Q: The target is the bacterial iron-sulfur protein Ycf34: MCICVDCRWVDRCQAYHAVERQHGVDHLSDVPDFEPRSPRIHVSVMDLPGGGAGIEWDVRACSSFTPDPGRWGRLRPGQAVPD

The starting binder is an antibody Fv, with heavy and light chains numbered sequentially: VH: QVQLQQSDAELVKPGASVKISCKASGYDFTDHYMHWVKQKPEQGLEWIGYIDPEDGETKYNEKFKGKATLTADKSSSTAYMQLNSLTSEDSAVYFCKMNAYAYWGQGTTLTVSS VL: DIVMTQSQKFMSTSLGNRVSVTCKASQNIKHLVAWFQQKPGQSPKTLIYSASFRHSGVPDRFTGSGSGTDFTLTINNVQSEDLAEYFCQQYYNWPLTFGGGTKLEIK

Predicted structure:
């Protein structure tokens, strides 16, 4: 589970932008201008439906993490928050 | 190495205003929210609000709207809380806190005495 | 507002024992809980964040557990310097709210 969805920087963060790219989801911003300190990306390998293997990225810790609960949802009202 | 240094204790009269400062060091001041918390012996801890030093955005607990005003000065890495129209109910220790949980200032005791 | 309840206001234990401080949220708050220690006359100190992660410099005898609504701070091998009040705090939603505190006495 990515802590970034509850971070003040989620819509500007270069690390979260890379997570979005890895998962093939729409970016919150096309020009992320915030470089986070020490993001800890956890990488998991999983089986895909229909065969093959996928890679999931998950930021679990970050020195720049600034808790702002619900920020992702406020930026995209009515959409399900990515997990 | 993160340090939040608050201004000295205040003794003030009812009806006055006070401005408590919180000087931050050991991190990039604009990277994190600055929160403020009130502590009374009988009533425990109450969250007052935060300021985002990056753009000046604030959020307040409804209980403190009109009572507290949060500001920040990037050039001095200092956050401020002004408390208006003081009454004895405002007598408490006030803390600044980096983010929701990371580091606490040493506290500033406010005594409102008639 | 999310109510954080620490049902035990006072707890007493002996050196070397294990003690558990509990905190219950009025709704599901996932893992978004912090624990603080406040010694008499001092400011709070952060022990645990995200329910189970130790903050920098916190001894490993402090552990946090739980998710959803029920959270526990466990102190193993209680030391004399653990005489303090312990608070939980949620940061799942605004306004941020604290538990009422649990005072630990060491006899």
């Amino acid at each position: 589970m990515c802590i970034c969805v509850d971070c003040r920087w989620v819509d500007r963060c270069q690390a979260y932008h890379a997570v979005e790219r890895q998962h093939g989801v729409d970016h919150l911003s096309d020009v992320p201008d915030f470089e986070p300190r020490s993001p800890r990306i956890h990488v998991s390998v999983m089986d895909l439906p229909g065969g093959g293997a996928g890679i999931e990225w998950d930021v679990r810790a970050c020195s720049s993490f600034t808790p702002d609960p619900g920020r992702w949802g406020r930026l995209r009202p009515g959409q399900a928050v990515p997990d | 190495q993160v340090q939040l240094q608050q201004s000295d204790a205040e003794l003030v009269k009812p009806g006055a205003s006070v401005k408590i400062s919180c000087k931050a060091s050991g991190y990039d001041f604009t990277d994190h929210y600055m929160h403020w918390v009130k502590q009374k012996p009988e009533q425990g801890l109450e969250w007052i609000g935060y300021i985002d030093p990056e753009d000046g955005e604030t959020k307040y607990n409804e209980k403190f709207k009109g009572k507290a005003t949060l500001t920040a000065d990037k050039s001095s890495s200092t956050a401020y809380m002004q408390l208006n129209s003081l009454t004895s109910e405002d007598s408490a220790v006030y803390f600044c806190k980096m983010n929701a949980y990371a580091y606490w200032g040493q506290g500033t005791t406010l005594t409102v005495s008639s | 507002d999310i109510v954080m309840t620490q049902s035990q206001k006072f707890m007493s234990t002996s050196l070397g024992n294990r003690v558990s401080v509990t905190c219950k949220a009025s709704q599901n708050i996932k893992h978004l809980v912090a624990w603080f220690q406040q010694k008499p006359g001092q400011s709070p100190k952060t022990l645990i964040y995200s329910a189970s992660f130790r903050h920098s410099g916190v001894p490993d005898r402090f552990t946090g557990s739980g998710s959803g609504t029920d959270f526990t701070l466990t102190i193993n091998n209680v030391q004399s310097e653990d005489l303090a009040e312990y608070f939980c705090q949620q940061y799942y939603n605004w306004p941020l709210t604290f538990g009422g505190g649990t005072k630990l006495e060491i006899k």

Where do they meet?

A: Mostly on target loops, around Arg8, Trp9, Arg12 and the stretch from Ser63 to Pro69. Predicted structures, and how well their interfaces rate, underlie every outcome here, so nothing is measured. Each design is compared with the reference, the best so far, initially the starting binder.

Q: Heavy His32 lies against target Ser64 and hydrogen-bonds to Thr66, while light Tyr92 grazes Pro69. With heavy H32Q + light Y92L, is binding tightened or loosened?

A: Greatly loosened, by the look of the prediction. No reliable placement emerges. Glutamine may not reproduce the histidine ring's fit, but the two replacements cannot be separated here.

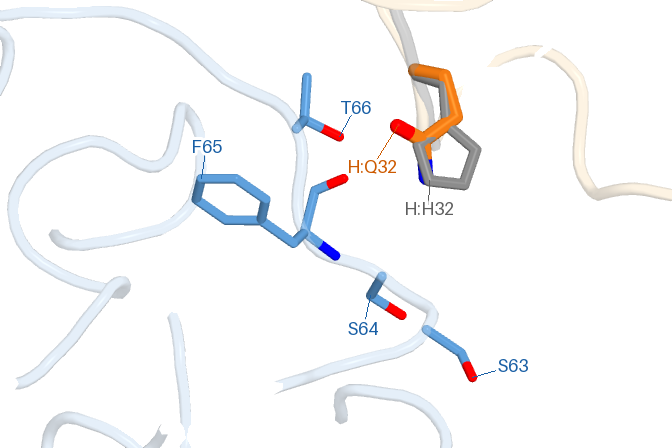
Heavy H32Q overlaid on the reference pose near target Ser64 and Thr66, with the old side chain gray, the new orange and the target blue. Each close-up shows one of several predicted models, with close polar atoms joined by dashes; the text counts only contacts that most of the models share.

Q: Heavy Asp31 rests on target Phe34 and makes backbone hydrogen bonds with Trp9 and Thr66. What is the impact of heavy D31N?

A: Predicted binding strength decreases, and the pose becomes uncertain. Asparagine keeps the backbone and roughly the shape, which suggests the negative charge matters.

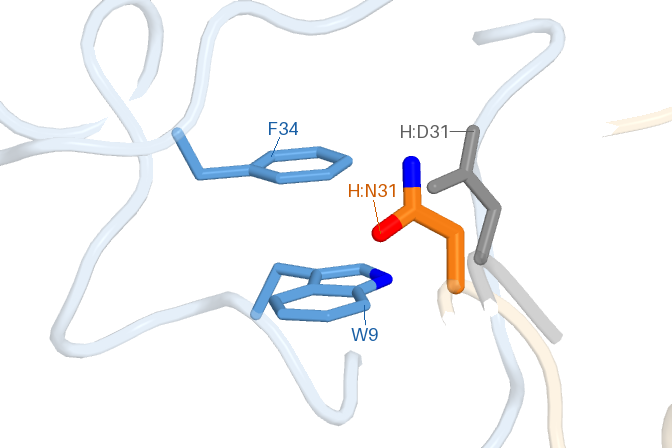
Heavy D31N overlaid on the reference pose near target Trp9 and Phe34.

Q: Heavy Tyr33 contacts target Arg8, Thr66 and Asp68, hydrogen-bonding to the aspartate. Is heavy Y33F likely to reinforce the interaction?

A: No, it is predicted to undermine it severely, leaving no dependable pose. Phenylalanine lacks only the hydroxyl, so the bond to Asp68 is probably an anchor.

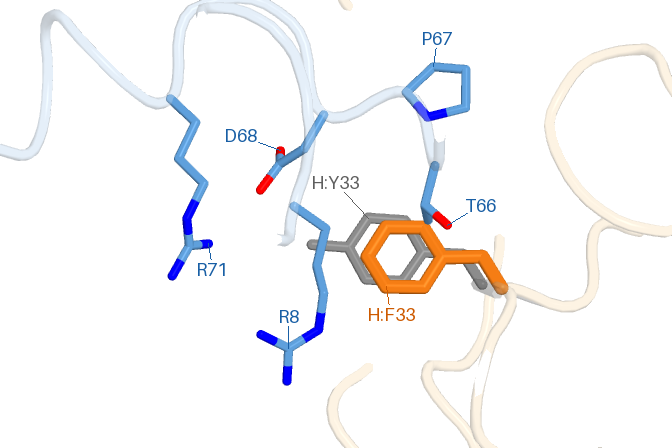
Heavy Y33F with target Arg8, Thr66 and Asp68.

Q: Heavy Tyr101 sits against target Pro67, and light Lys30 just reaches Met1. What does heavy Y101E + light K30R do to binding?

A: It enhances predicted binding, and this design becomes the reference. Heavy Glu101 still meets Pro67, and light Arg30 forms a salt bridge with target Asp6, though light Trp94 loses contact with Pro69. The bridge is a plausible cause, but neither replacement appears alone.

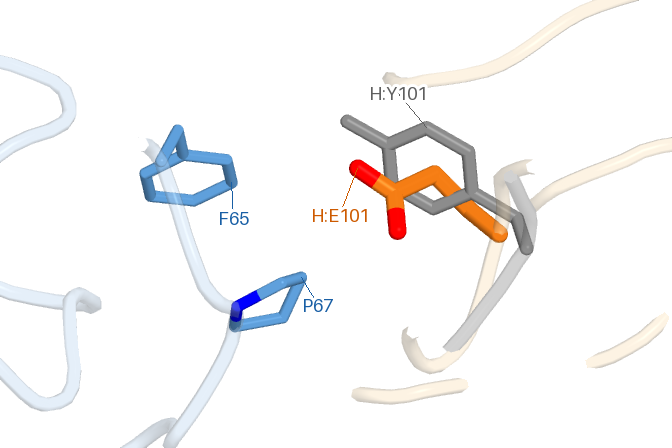
Heavy Y101E with target Phe65 and Pro67.

Q: Heavy Ala100 also touches target Pro67. Does heavy A100M compromise recognition?

A: Yes, in the model it does. Methionine finds no consistent contact, although light Trp94 regains Pro69. The space beside Pro67 probably suits a small side chain.

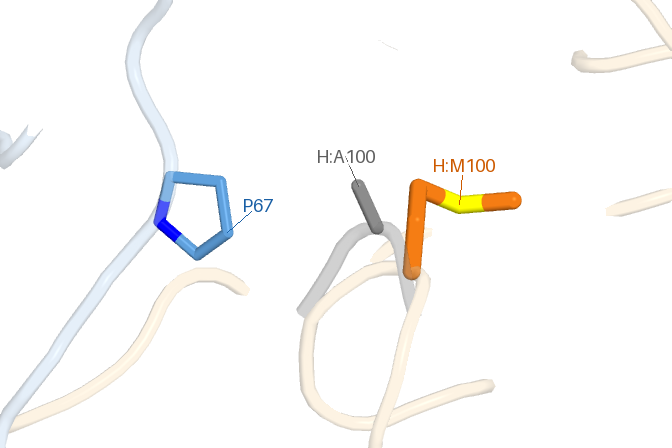
Heavy A100M with target Pro67.

Q: Light Tyr92 only skims target Pro69. Does light Y92I tighten or loosen binding?

A: Seemingly neither, as predicted, so the reference stays. Isoleucine is equally marginal, suggesting that the ring contributes little.

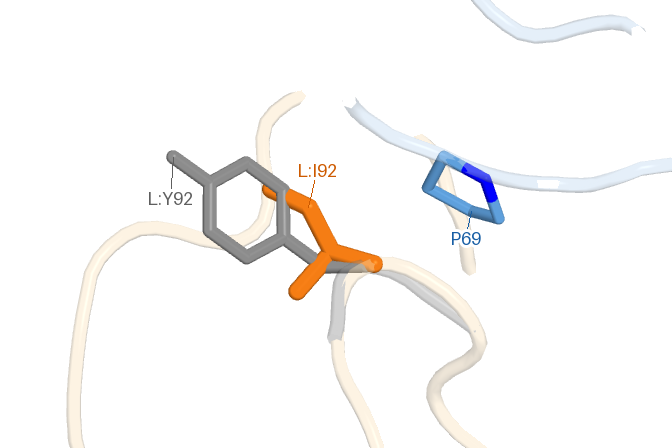
Light Y92I with target Pro69.

Q: Heavy Asp31 has its backbone bonds with target Trp9 and Thr66, and leans on Phe34. How does heavy D31E affect binding strength?

A: Computed binding strength increases, making this the new reference. Glutamate gives up Phe34 but keeps the backbone bonds, forms a salt bridge with target Arg37, and both touches and hydrogen-bonds to Ser64. Its extra methylene apparently carries the charge within reach of those partners.

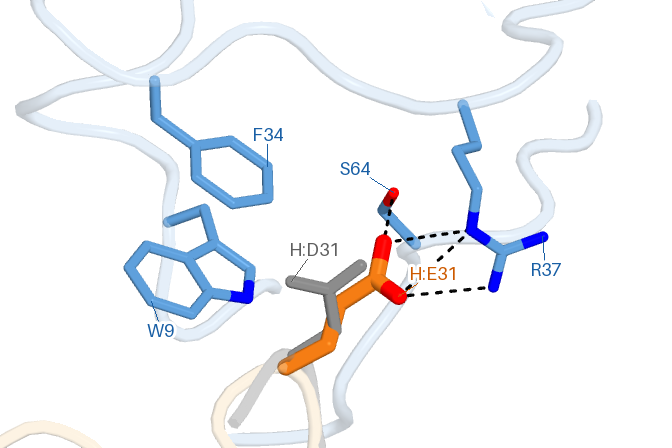
Heavy D31E with target Trp9, Phe34, Arg37 and Ser64.

Q: Light Trp94 lies against target Asp68. Is light W94Y likely to reinforce the interaction?

A: No, the prediction has it badly undermined. The binder shifts, the tyrosine meets Pro67 instead, and heavy Glu101 loses that proline. Tryptophan's broader ring system may help hold the orientation.

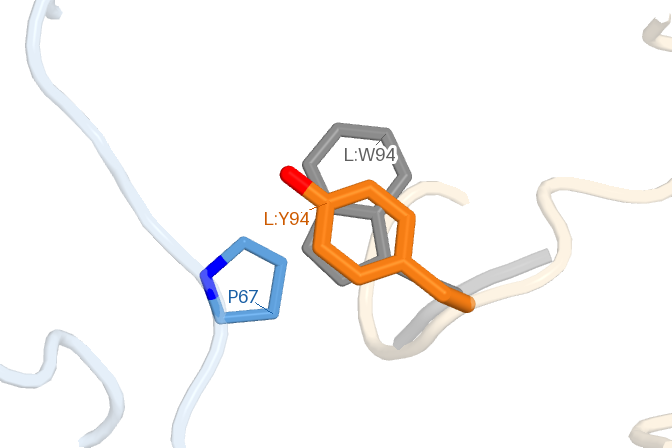
Light W94Y near target Pro67, with the earlier binder overlaid on the new pose.

Q: Light Tyr91 presses on target Pro67, and light Tyr92 brushes Pro69. What does light Y91M + Y92I do to binding?

A: It sharply impairs predicted binding, with no trustworthy placement. Y92I alone made little difference earlier, so suspicion falls on losing the ring of Tyr91.

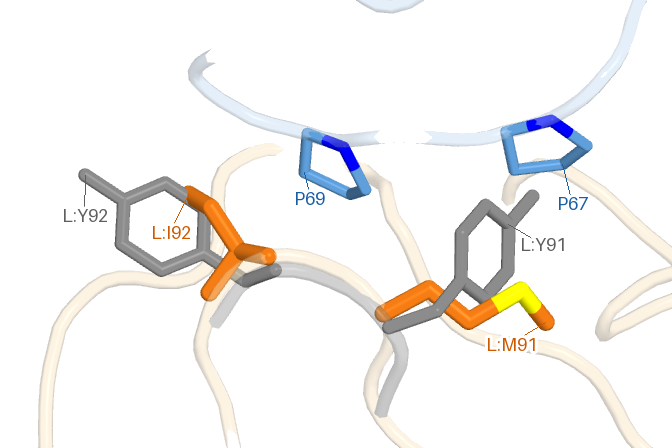
Light Y91M + Y92I overlaid on the reference pose near target Pro67 and Pro69.

Q: Does light Y91L, exchanging that ring on target Pro67 for a branched side chain, compromise recognition?

A: Yes, heavily, according to the model. Leucine still touches Pro67, but heavy Ala100 loses it, and heavy His32 loses a hydrogen bond to the target Phe65 backbone. Aromatic faces stack well on proline, and this one may steady the surrounding contacts too.

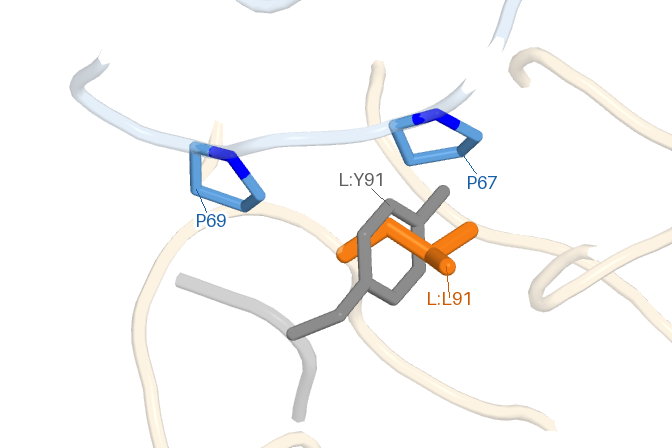
Light Y91L with target Pro67 and Pro69.

Q: In this reference, heavy His32 touches target Ser64 and hydrogen-bonds to Thr66 and the backbone of Ser63 and Phe65. With heavy H32I, is binding tightened or loosened?

A: Loosened a great deal, the prediction suggests, and the pose is unresolved. Isoleucine's side chain cannot hydrogen-bond, which likely leaves this polar stretch without its partner.

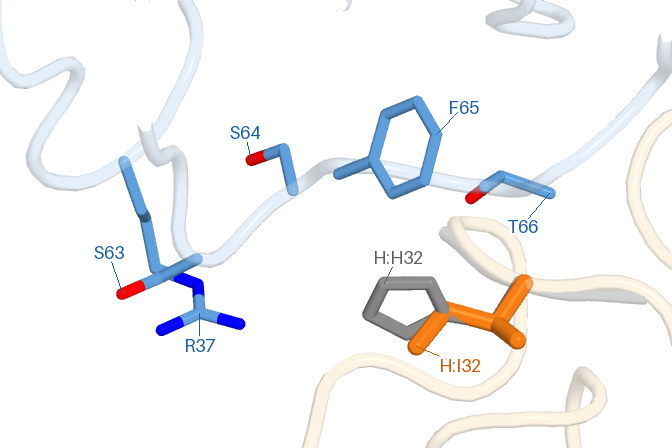
Heavy H32I overlaid on the reference pose near target Ser63 to Thr66.

Q: Light Tyr92 remains at the fringe of target Pro69. What impact does light Y92N have?

A: Predicted binding strength increases, and the design takes over as the reference. Asparagine also only grazes Pro69, so its contacts do not explain the gain.

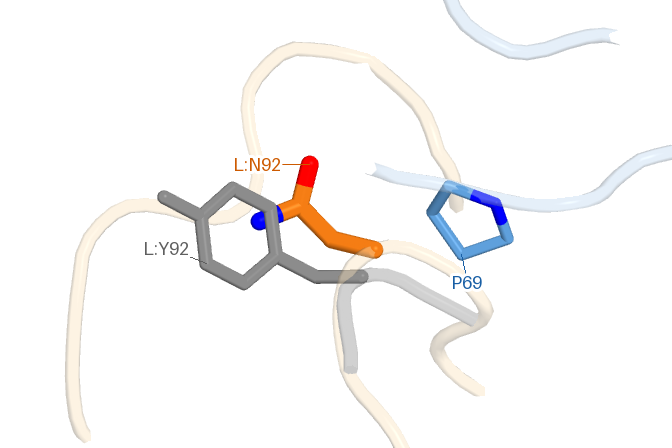
Light Y92N with target Pro69.

Q: Light Tyr91 covers target Pro67, and light Trp94 now spans Asp68 and Pro69. Is light Y91V + W94R likely to reinforce the interaction?

A: No, it is expected to undermine it drastically, and no convincing pose appears. Both aromatic rings go at once. Either loss could suffice, given the earlier single replacements at these positions.

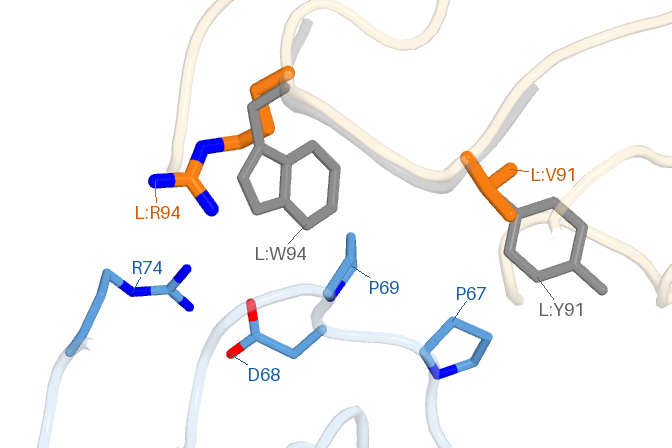
Light Y91V + W94R overlaid on the reference pose near target Pro67, Asp68 and Pro69.

Q: Light Arg30 forms its salt bridge with target Asp6, which light Leu32 scarcely reaches. What does light R30P + L32V do?

A: It impairs modelled binding. Neither new residue holds a contact, and heavy Ala100 loses Pro67, though heavy Glu31 picks up Phe34. The missing bridge is a likely cost, but proline may also distort the loop, and valine's share is unknown.

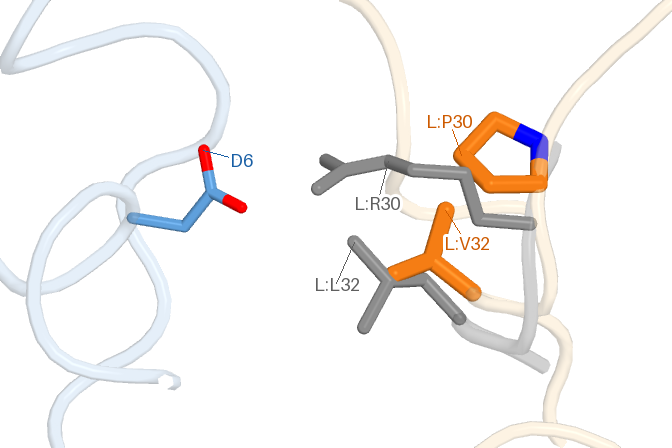
Light R30P + L32V with target Asp6.

Q: Heavy Asp52 pairs with target Arg8, as light Arg30 does with Asp6. Does heavy D52E + light R30S compromise recognition?

A: Yes, predicted recognition suffers greatly. Glutamate keeps the Arg8 bridge and lies along that arginine, while serine loses Asp6. Heavy Asp28 gains a bridge to target Arg37, heavy Glu31 trades packing against Ser64 for Phe34, and heavy Ala100 leaves Pro67. The lost Asp6 bridge, a longer acid nudging the interface, or both could be responsible.

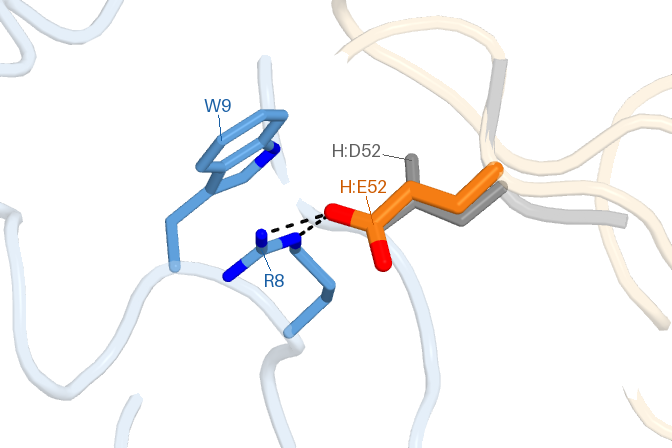
Heavy D52E with target Arg8 and Trp9.

Q: Heavy His32 meets target Ser64 and bonds to Thr66 and the Phe65 backbone, while light Leu32 skims Asp6. Does heavy H32R + light L32N tighten or loosen binding?

A: It loosens it considerably, going by the model. Arginine touches Ser64 and bonds to the Ser63 and Phe65 backbone, but misses Thr66 and brings positive charge close to target Arg37. Repulsion may contribute, although the asparagine, still marginal at Asp6, cannot be cleared.

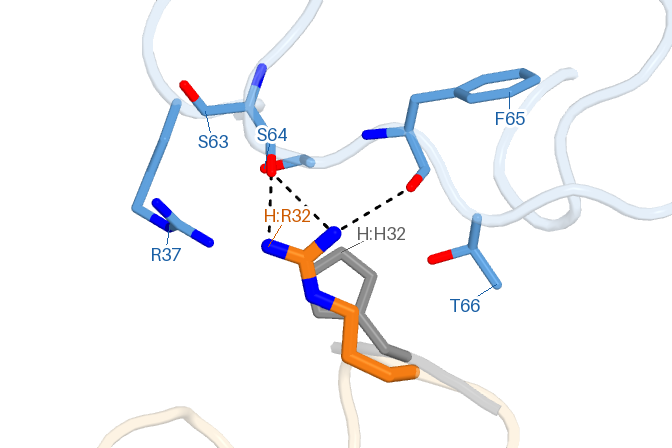
Heavy H32R with target Arg37 and Ser63 to Thr66.

Q: Heavy Tyr50 just brushes target Asp68, and light Trp94 rests on Asp68 and Pro69. What is the impact of heavy Y50R + light W94I?

A: Computed binding strength decreases. Neither new side chain settles against the target, even with arginine's charge suiting an aspartate. Light Leu32 gains Pro69, heavy Glu31 moves its packing from Ser64 to Phe34, and heavy Ala100 loses Pro67. The result fits a need for tryptophan's broad surface, without isolating it.

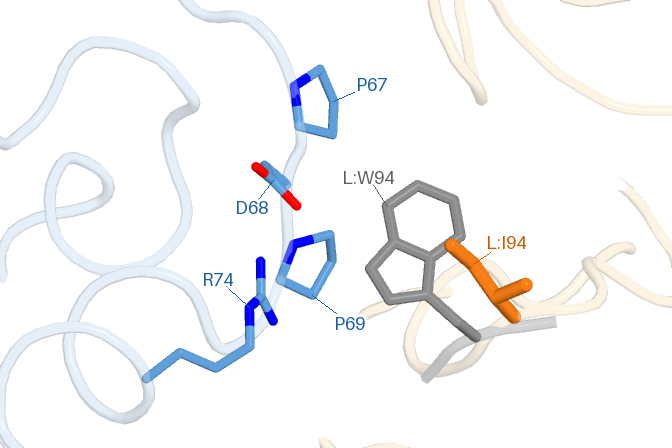
Light W94I with target Pro67, Asp68 and Pro69.

Q: Heavy Glu101 touches target Pro67, and light Leu32 is at the edge of Asp6. Is heavy E101K + light L32Y likely to reinforce the interaction?

A: No, it is predicted to be strongly undermined. Tyrosine hydrogen-bonds to Asp6 and lies against it and Phe65, and heavy Glu31 gains Phe34. But lysine leaves Pro67 and only skims Phe65, while heavy His32 and Asn99 lose their bonds to the Phe65 backbone. The charge reversal or the added bulk may disturb these central bonds, outweighing the new contacts.

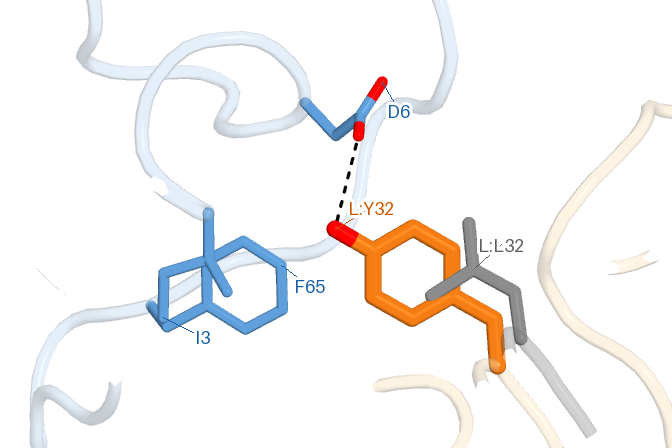
Light L32Y with target Asp6 and Phe65.

Q: Which design is best overall?

A: The one carrying heavy D31E + Y101E and light K30R + Y92N. Its predicted binding is far better than the starting binder's, with moderate confidence in the interface, and whether it really binds is unknown.

Its sequence is: VH: QVQLQQSDAELVKPGASVKISCKASGYDFTEHYMHWVKQKPEQGLEWIGYIDPEDGETKYNEKFKGKATLTADKSSSTAYMQLNSLTSEDSAVYFCKMNAEAYWGQGTTLTVSS VL: DIVMTQSQKFMSTSLGNRVSVTCKASQNIRHLVAWFQQKPGQSPKTLIYSASFRHSGVPDRFTGSGSGTDFTLTINNVQSEDLAEYFCQQYNNWPLTFGGGTKLEIK

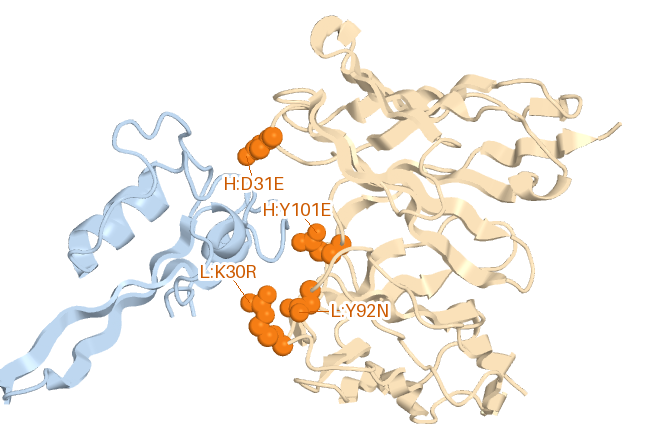
The final complex, with the target pale blue, the binder pale orange and the replaced side chains as orange spheres.

Q: What does this target want from a binder?

A: The predictions favor a close fit along target Ser64 to Pro69. Heavy His32 and Asn99 supply hydrogen bonds there, and the hydroxyl of heavy Tyr33 serves Asp68. The proline end prefers aromatic rings at light Tyr91 and Trp94, with a small side chain at heavy Ala100.

Around that core, they favor complementary charges. Heavy Glu31 has the length to reach target Arg37, and light Arg30 pairs with Asp6, though its benefit is not separated from that of heavy Glu101. Heavy Asp52 and Asp55 meet Arg8, and heavy Glu54 meets Arg12, in bridges never tested alone. Light position 92 is more tolerant, with asparagine preferred for unclear reasons.

They disfavor neutralizing heavy position 31, replacing heavy His32, removing the heavy Tyr33 hydroxyl, enlarging heavy Ala100 or exchanging either of those light-chain rings. Positive charge near target Arg37 is also suspect, as are new peripheral contacts that come at the expense of the central hydrogen bonds.